The target is a putative zinc ribbon domain-containing protein from Eubacteriales, possibly one domain of it.

Target sequence: MKICIACGMPMKKKEDYAMEDESKDYCIYCARPDGSMQSYEEKLMGMTEFIIRTQGLDKEAAENAAKGMMEKLPAWK

Starting nanobody, numbered sequentially like the target: QVQLQESGGGSVQAGGSLTLSCAASGYTDDIYAMGWFRQAPGKENEGVAAIFGVVGVTTYADSVKGRFTISRDNAKDTVYLRMNSLKPEDTAIYYCASTTKFDTENGKYEYWGQGTQVTVSS

Structure prediction before any mutation:
């Protein structure tokens, strides 16, 4: 089981990988439709929205949490 | 596949403290995030605190910041909510929840516990 370099999600099945390609090191949720990895700004916006939607935090708090997660991940160091 | 069991609820006077526990079992090695939610009578479910990823970044609702602390014991697949300086408005059923996917468009917490009652008397 590999860990997505962009968001930290475990990738257990082929369908979790970008383009269902197990040689990729990022997951389907961090890929664009063409299979390329999202930019920092795209992923930050998405992570921030996820935290707002699921936890109900204000935008500033959610964005700070998302940045804290991303600075520890391989794709954004 | 993942089962969550809360414990530690009960009745306490305002200003008191309680610690809730949430034990995860089943296929827990792919859990990405765990969080605490609460629902007071006649109110909608609200997020209280969460802990994300292997890094363990924590988030808190404004109403509980400085009073509640979420922590995690990965060796036991257990998440805790330490609640200090409790107020009557903290009275609610508290739920533990978890997710394995960080699907930013459609993701949600996938697994939910049964809830544990916390009652704070004035």
């Amino acid at each position: 089981m590999k860990i997505c370099i962009a968001c930290g999600m475990p990738m257990k099945k082929k369908e979790d990988y970008a383009m269902e390609d197990e040689s990729k090191d990022y997951c389907i949720y961090c890929a664009r439709p063409d299979g390329s990895m999202q930019s920092y700004e795209e992923k930050l916006m998405g992570m921030t929205e996820f935290i707002i939607r699921t936890q109900g935090l204000d935008k500033e708090a959610a964005e700070n949490a998302a940045k804290g997660m991303m600075e520890k991940l391989p794709a954004w160091k | 596949q993942v089962q969550l069991q809360e414990s530690g609820g009960g009745s306490v006077q305002a200003g008191g403290s309680l610690t809730l526990s949430c034990a995860a079992s089943g296929y827990t090695d792919d859990i990405y995030a765990m969080g605490w939610f609460r629902q007071a009578p006649g109110k909608e479910n609200e997020g209280v605190a969460a802990i994300f990823g292997v890094v363990g970044v924590t988030t808190y609702a404004d109403s509980v910041k400085g009073r509640f602390t979420i922590s995690r014991d990965n060796a036991k697949d257990t998440v805790y909510l330490r609640m200090n300086s409790l107020k009557p408005e903290d009275t609610a059923i508290y739920y533990c929840a978890s997710t394995t996917k960080f699907d930013t468009e459609n993701g949600k917490y996938e697994y939910w516990g049964q809830g544990t009652q916390v009652t704070v008397s004035s």

All structures and binding effects here come from computation rather than measurement.

What does K101->R do in the binder's CDR3? It is predicted to leave the complex about as stable as before. Arginine keeps lysine's contact with target Y29 and adds a salt bridge to target D16, while binder D30 loses touch with target P10. The new charge pair brings no clear gain, and the starting design remains the incumbent.

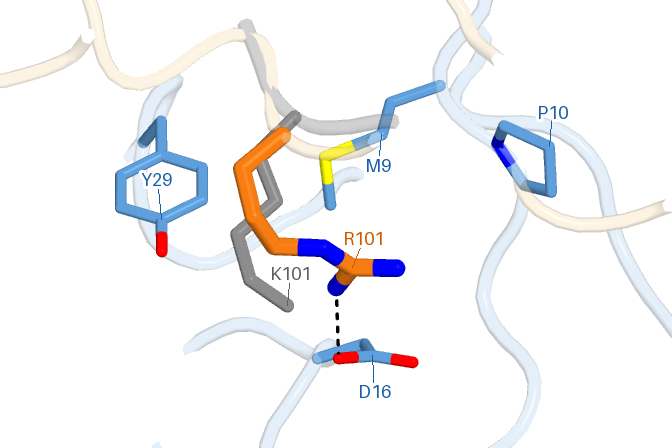
K101->R beside target M9, P10, D16 and Y29, with the old side chain gray, the new one orange and target residues blue. Only one of the repeated predictions is pictured each time, with dashes for its possible hydrogen bonds; the text goes by what most predictions agree on, which may be fewer bonds.

How does the binder respond to V57->Y + F102->W? The pair is predicted to destabilize the complex. Originally, V57 in CDR2 rests on target A65 and M69, and F102 in CDR3 sits among target C7, M47, F50 and M69. Enlarging both may crowd M69, but the variant cannot be placed reliably, so its contacts are unknown. Neither substitution is kept.

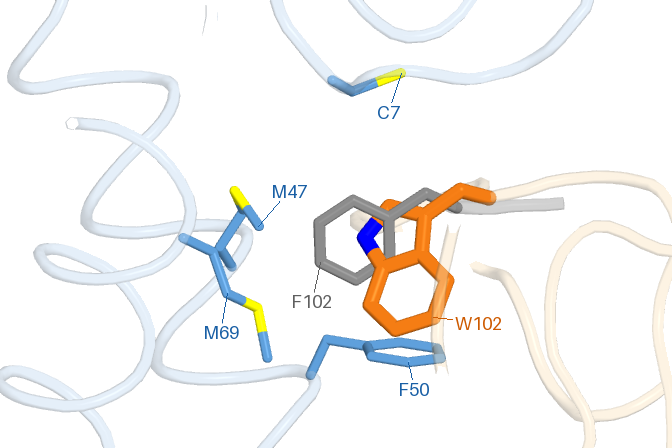
F102->W with target C7, M47, F50 and M69.

What about F102->V + T104->F, both in CDR3? This step is also predicted to destabilize the complex. It shrinks the hydrophobic side chain at 102 and puts a ring in place of a threonine that lies against target G46. Again the binding geometry is too uncertain to explain the result, and the incumbent stays.

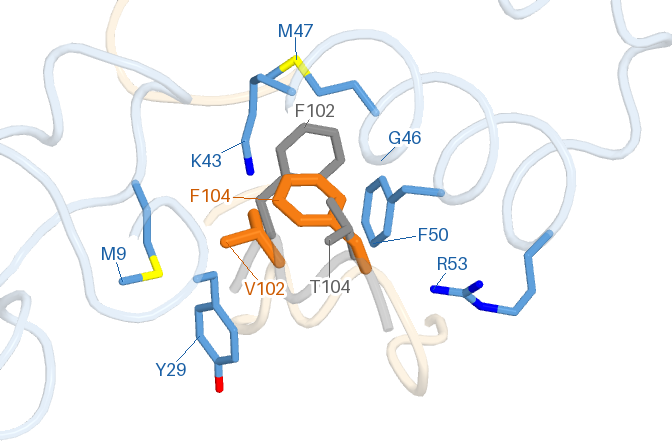
F102->V + T104->F near target M9, Y29, K43, G46, M47, F50 and R53.

What happens with Y32->L in CDR1? On its own, it is predicted to stabilize the complex greatly. Tyrosine hydrogen-bonds to the backbone of target C7 and touches G8, M9 and M69, whereas leucine meets only M9, on a target strand. The contacts alone do not explain the gain, though a smaller nonpolar side chain may let the neighboring loops settle better. This design becomes the incumbent.

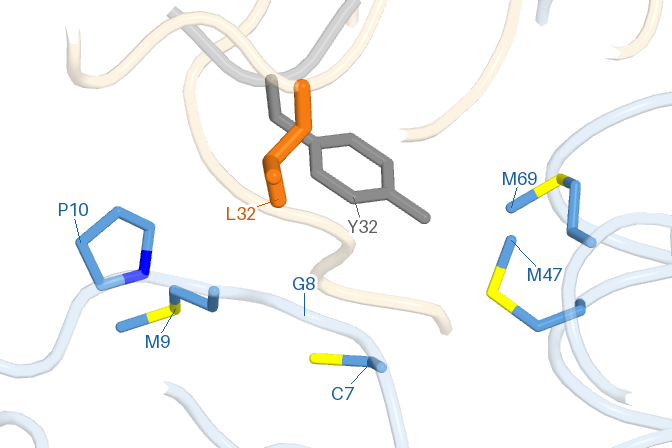
Y32->L with target C7, G8, M9, P10, M47 and M69.

How does L32->M + F102->L compare? The prediction is that it destabilizes the complex. Methionine adds target G8 to the M9 contact, but leucine at 102 retains only F50 from the target's M47, F50 and M69 cluster. Poorer filling of that hydrophobic patch is a plausible cause, although the substitutions are not tested separately. Both are dropped.

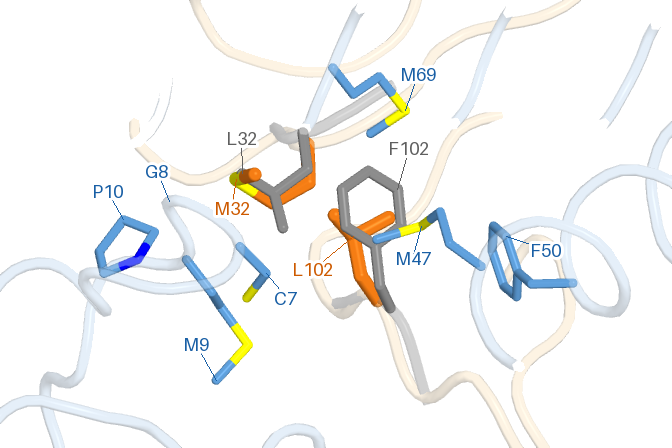
L32->M + F102->L among target C7, G8, M9, P10, M47, F50 and M69.

What comes of V57->T + G107->Y? Together they are predicted to destabilize the complex. The more polar threonine keeps target A65 but gives up G68 and M69. In CDR3, tyrosine spreads over target E49, F50 and R53, while the backbone hydrogen bonds from binder 103, 104 and 107 to R53 disappear. Either loss could outweigh the added packing, and the incumbent holds.

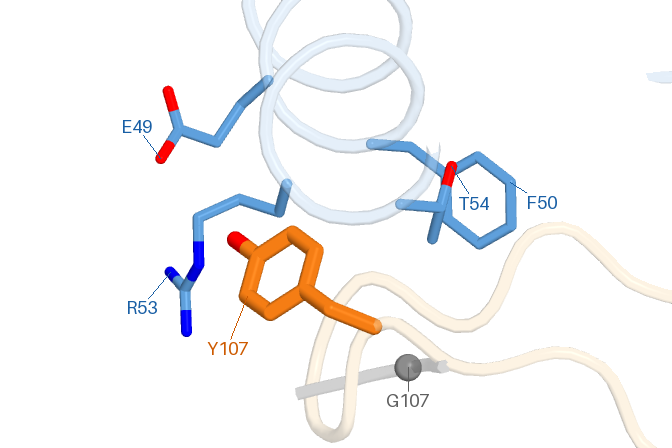
G107->Y against target E49, F50, R53 and T54.

And T104->F + E105->R, side by side in CDR3? This pair is predicted to destabilize the complex severely. Phenylalanine extends threonine's contacts with target G46 and M47 to Y29, K43 and F50, but the binder again loses three backbone hydrogen bonds to target R53. Residue 105 only grazes R53 in either form. The ring may displace the loop, or the added positive charge may be unwelcome near R53. Neither is carried forward.

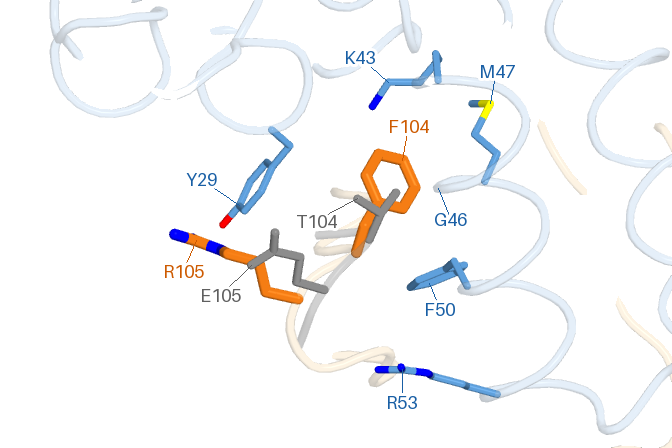
T104->F + E105->R with target Y29, K43, G46, M47, F50 and R53.

Where does A50->P + T99->I lead? Predicted stability is essentially unchanged. Proline in CDR2 adds target L57 to alanine's Q55 contact, and isoleucine in CDR3 leans on target F50, which threonine hardly reaches. Binder W36 gains a backbone hydrogen bond to target Q55 as binder D103 loses one to R53. Gains and losses may cancel, and the incumbent is retained.

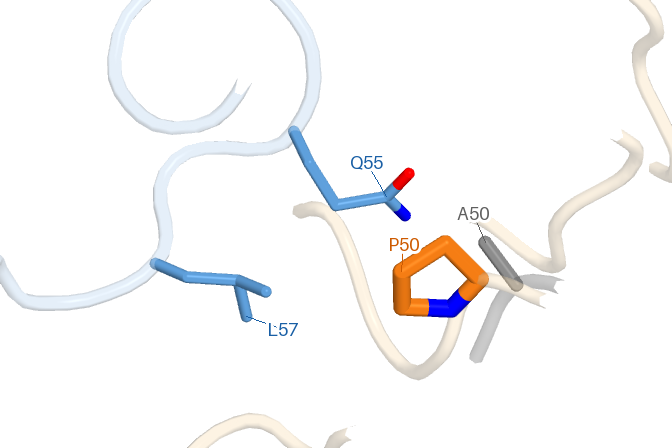
A50->P next to target Q55 and L57.

What is the effect of K101->R + G107->A? The combination is predicted to stabilize the complex. Where lysine only rests on target Y29, arginine also hydrogen-bonds to it, touches M9 and forms a salt bridge with D16. Alanine lays a methyl group against target F50 and R53. The binder's backbone bonds to R53 vanish here too, so they appear dispensable. Arginine alone made little difference earlier, which hints at a role for alanine, but that test had tyrosine at binder 32. Both substitutions enter the incumbent.

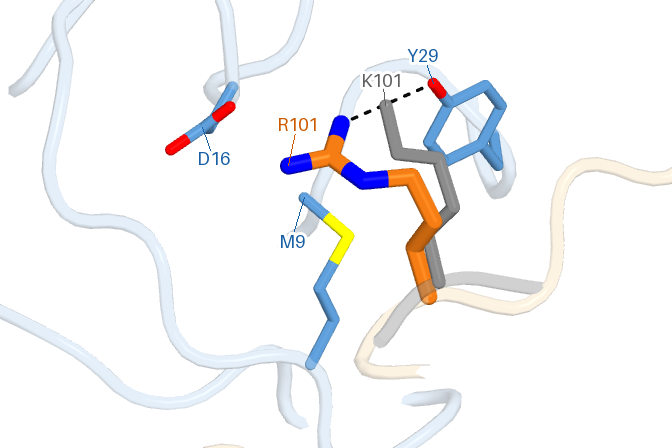
K101->R with target M9, D16 and Y29.

How does CDR2 take V57->I + T59->G? A large destabilization of the complex is predicted. Isoleucine keeps target A65 and G68 but misses M69, and glycine all but abandons threonine's contact with target L57. Binder K65 gains a salt bridge to target D58, while R101 loses its hydrogen bond to target Y29. Thinner hydrophobic packing or a more flexible backbone at 59 may be responsible. The pair is discarded.

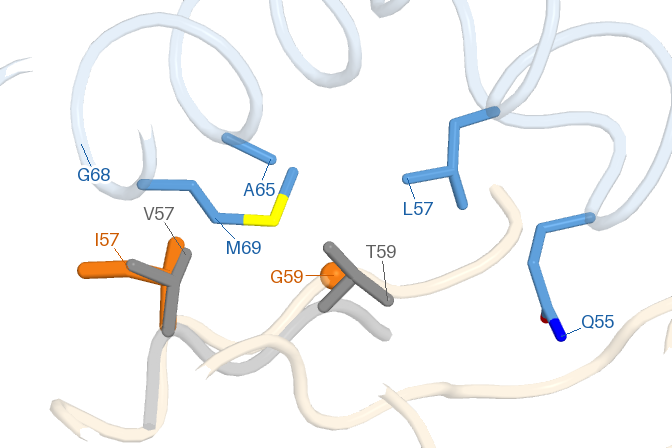
V57->I + T59->G near target Q55, L57, A65, G68 and M69.

What does Y109->Q change in CDR3? This single substitution is predicted to destabilize the complex sharply. Tyrosine lies on target T54 and hydrogen-bonds to Q55, at the end of a helix. Glutamine replaces both interactions with a hydrogen bond to the T54 backbone. A flexible polar chain apparently cannot stand in for the ring and its hydroxyl, so tyrosine stays.

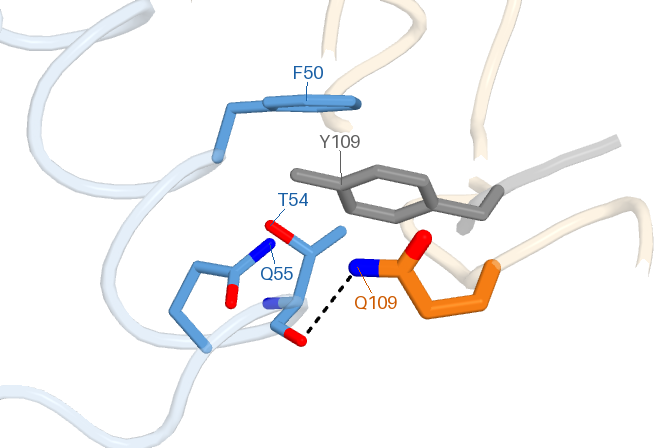
Y109->Q beside target F50, T54 and Q55.

How does F102->Y + T104->V fare? It is predicted to stabilize the complex. Tyrosine preserves the ring's contacts with target M47, F50 and M69 and also reaches C7. Valine, shaped like threonine but nonpolar, keeps target G46, adds E49 and restores a backbone hydrogen bond to R53. These near matches in shape may refine the fit without disturbing the loop, though neither can be credited alone. The incumbent takes both.

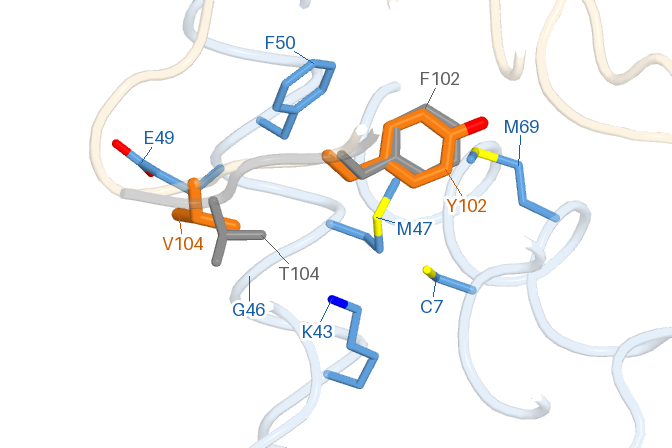
F102->Y + T104->V among target C7, K43, G46, M47, E49, F50 and M69.

What follows from D29->A + L32->W in CDR1? The step is predicted to destabilize the complex substantially. Residue 29 is marginal to the interface either way. Tryptophan keeps leucine's contacts with target G8 and M9, hydrogen-bonds to the C7 backbone and reaches F50 and M69, while binder Y102 loses M69. The two rings may be competing for the same patch, and the incumbent is unchanged.

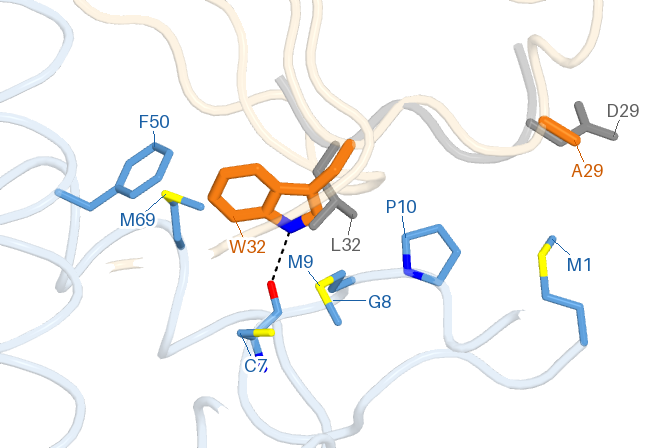
D29->A + L32->W with target M1, C7, G8, M9, P10, F50 and M69.

What about T59->I + D103->E? These are predicted to destabilize the complex markedly. Isoleucine adds target Q55 to the L57 contact, and glutamate rests on target Y29 just as aspartate does. Elsewhere, binder A50 loses target Q55 and binder Y102 loses target C7. Such modest shifts do not readily explain so large an effect. Both are set aside.

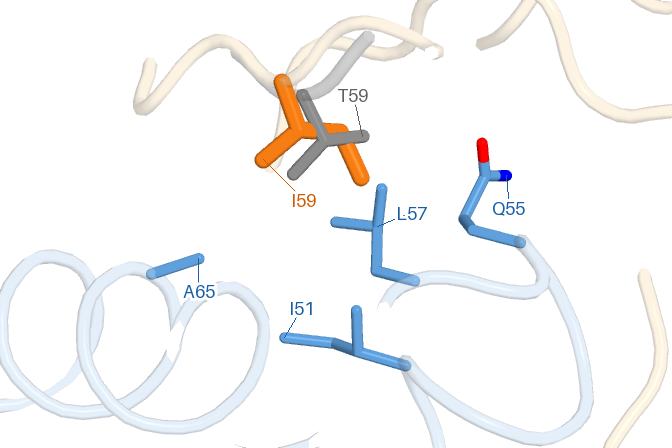
T59->I near target I51, Q55, L57 and A65.

How does the design respond to A50->N + Y102->L? The prediction is a strongly destabilized complex. Asparagine touches target Q55 as alanine does, but leucine holds only target C7 and F50, releasing M47 and M69. Binder L32 also loses target M9. As with the earlier leucine at 102, the patch seems underfilled, though asparagine may contribute. Neither is adopted.

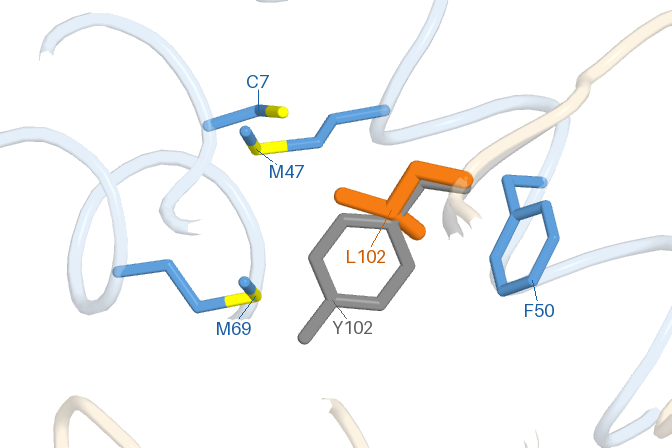
Y102->L with target C7, M47, F50 and M69.

What does L32->V + Y109->S bring? It is predicted to destabilize the complex heavily. Valine falls short of target G8 and M9 and merely brushes F50. Serine, like glutamine before it, trades tyrosine's interactions for a hydrogen bond to the backbone of target T54. Since replacing Y109 alone is already costly, valine's share is unclear. The incumbent stands.

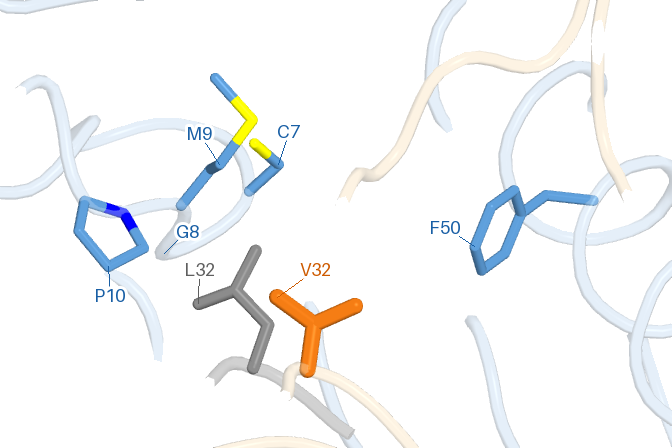
L32->V beside target C7, G8, M9, P10 and F50.

And L32->Y + R101->K, which restores two starting residues? This is predicted to destabilize the complex considerably. Tyrosine regains its hydrogen bond to the backbone of target C7 and extends to P10 and F50, while binder Y102 loses target M69, as it did with tryptophan at 32. Lysine gives up arginine's hydrogen bond and packing with target Y29. The result agrees with the earlier preference for leucine, though lysine may add to the cost. Both are dropped.

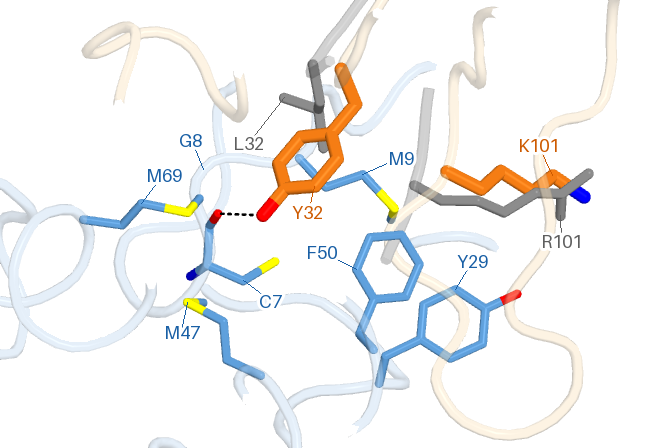
L32->Y + R101->K with target C7, G8, M9, Y29, M47, F50 and M69.

The best design overall carries Y32->L + K101->R + F102->Y + T104->V + G107->A. It is predicted to form a far more stable complex than the starting nanobody, with a confidently modelled interface.

Final sequence: QVQLQESGGGSVQAGGSLTLSCAASGYTDDILAMGWFRQAPGKENEGVAAIFGVVGVTTYADSVKGRFTISRDNAKDTVYLRMNSLKPEDTAIYYCASTTRYDVENAKYEYWGQGTQVTVSS

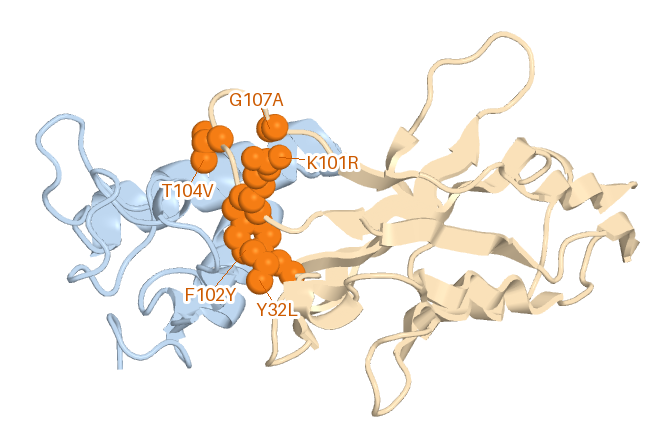
The whole final complex, with the target pale blue, the binder pale orange and side chains that differ from the start as orange spheres.

What does this target want from a binder? The predictions favor a tyrosine-sized ring at binder 102, filling the patch of target C7, M47, F50 and M69, with leucine at 32 against target G8 and M9. They also favor tyrosine at 109, covering target T54 and hydrogen-bonding to Q55. The evidence is clearest for 32 and 109, each changed alone.

Paired substitutions support compact nonpolar side chains at binder 104 and 107 along the target helix from G46 to R53, and arginine at 101 against target Y29. In CDR2, valine at 57 against target A65, G68 and M69 and threonine at 59 against L57 are never improved upon.

The predictions argue against aromatic rings at 32, 104 or 107, smaller aliphatic residues at 102, and glutamine or serine at 109. Several disfavored designs gain contacts or hydrogen bonds, so a matching size appears to matter more here than extra reach.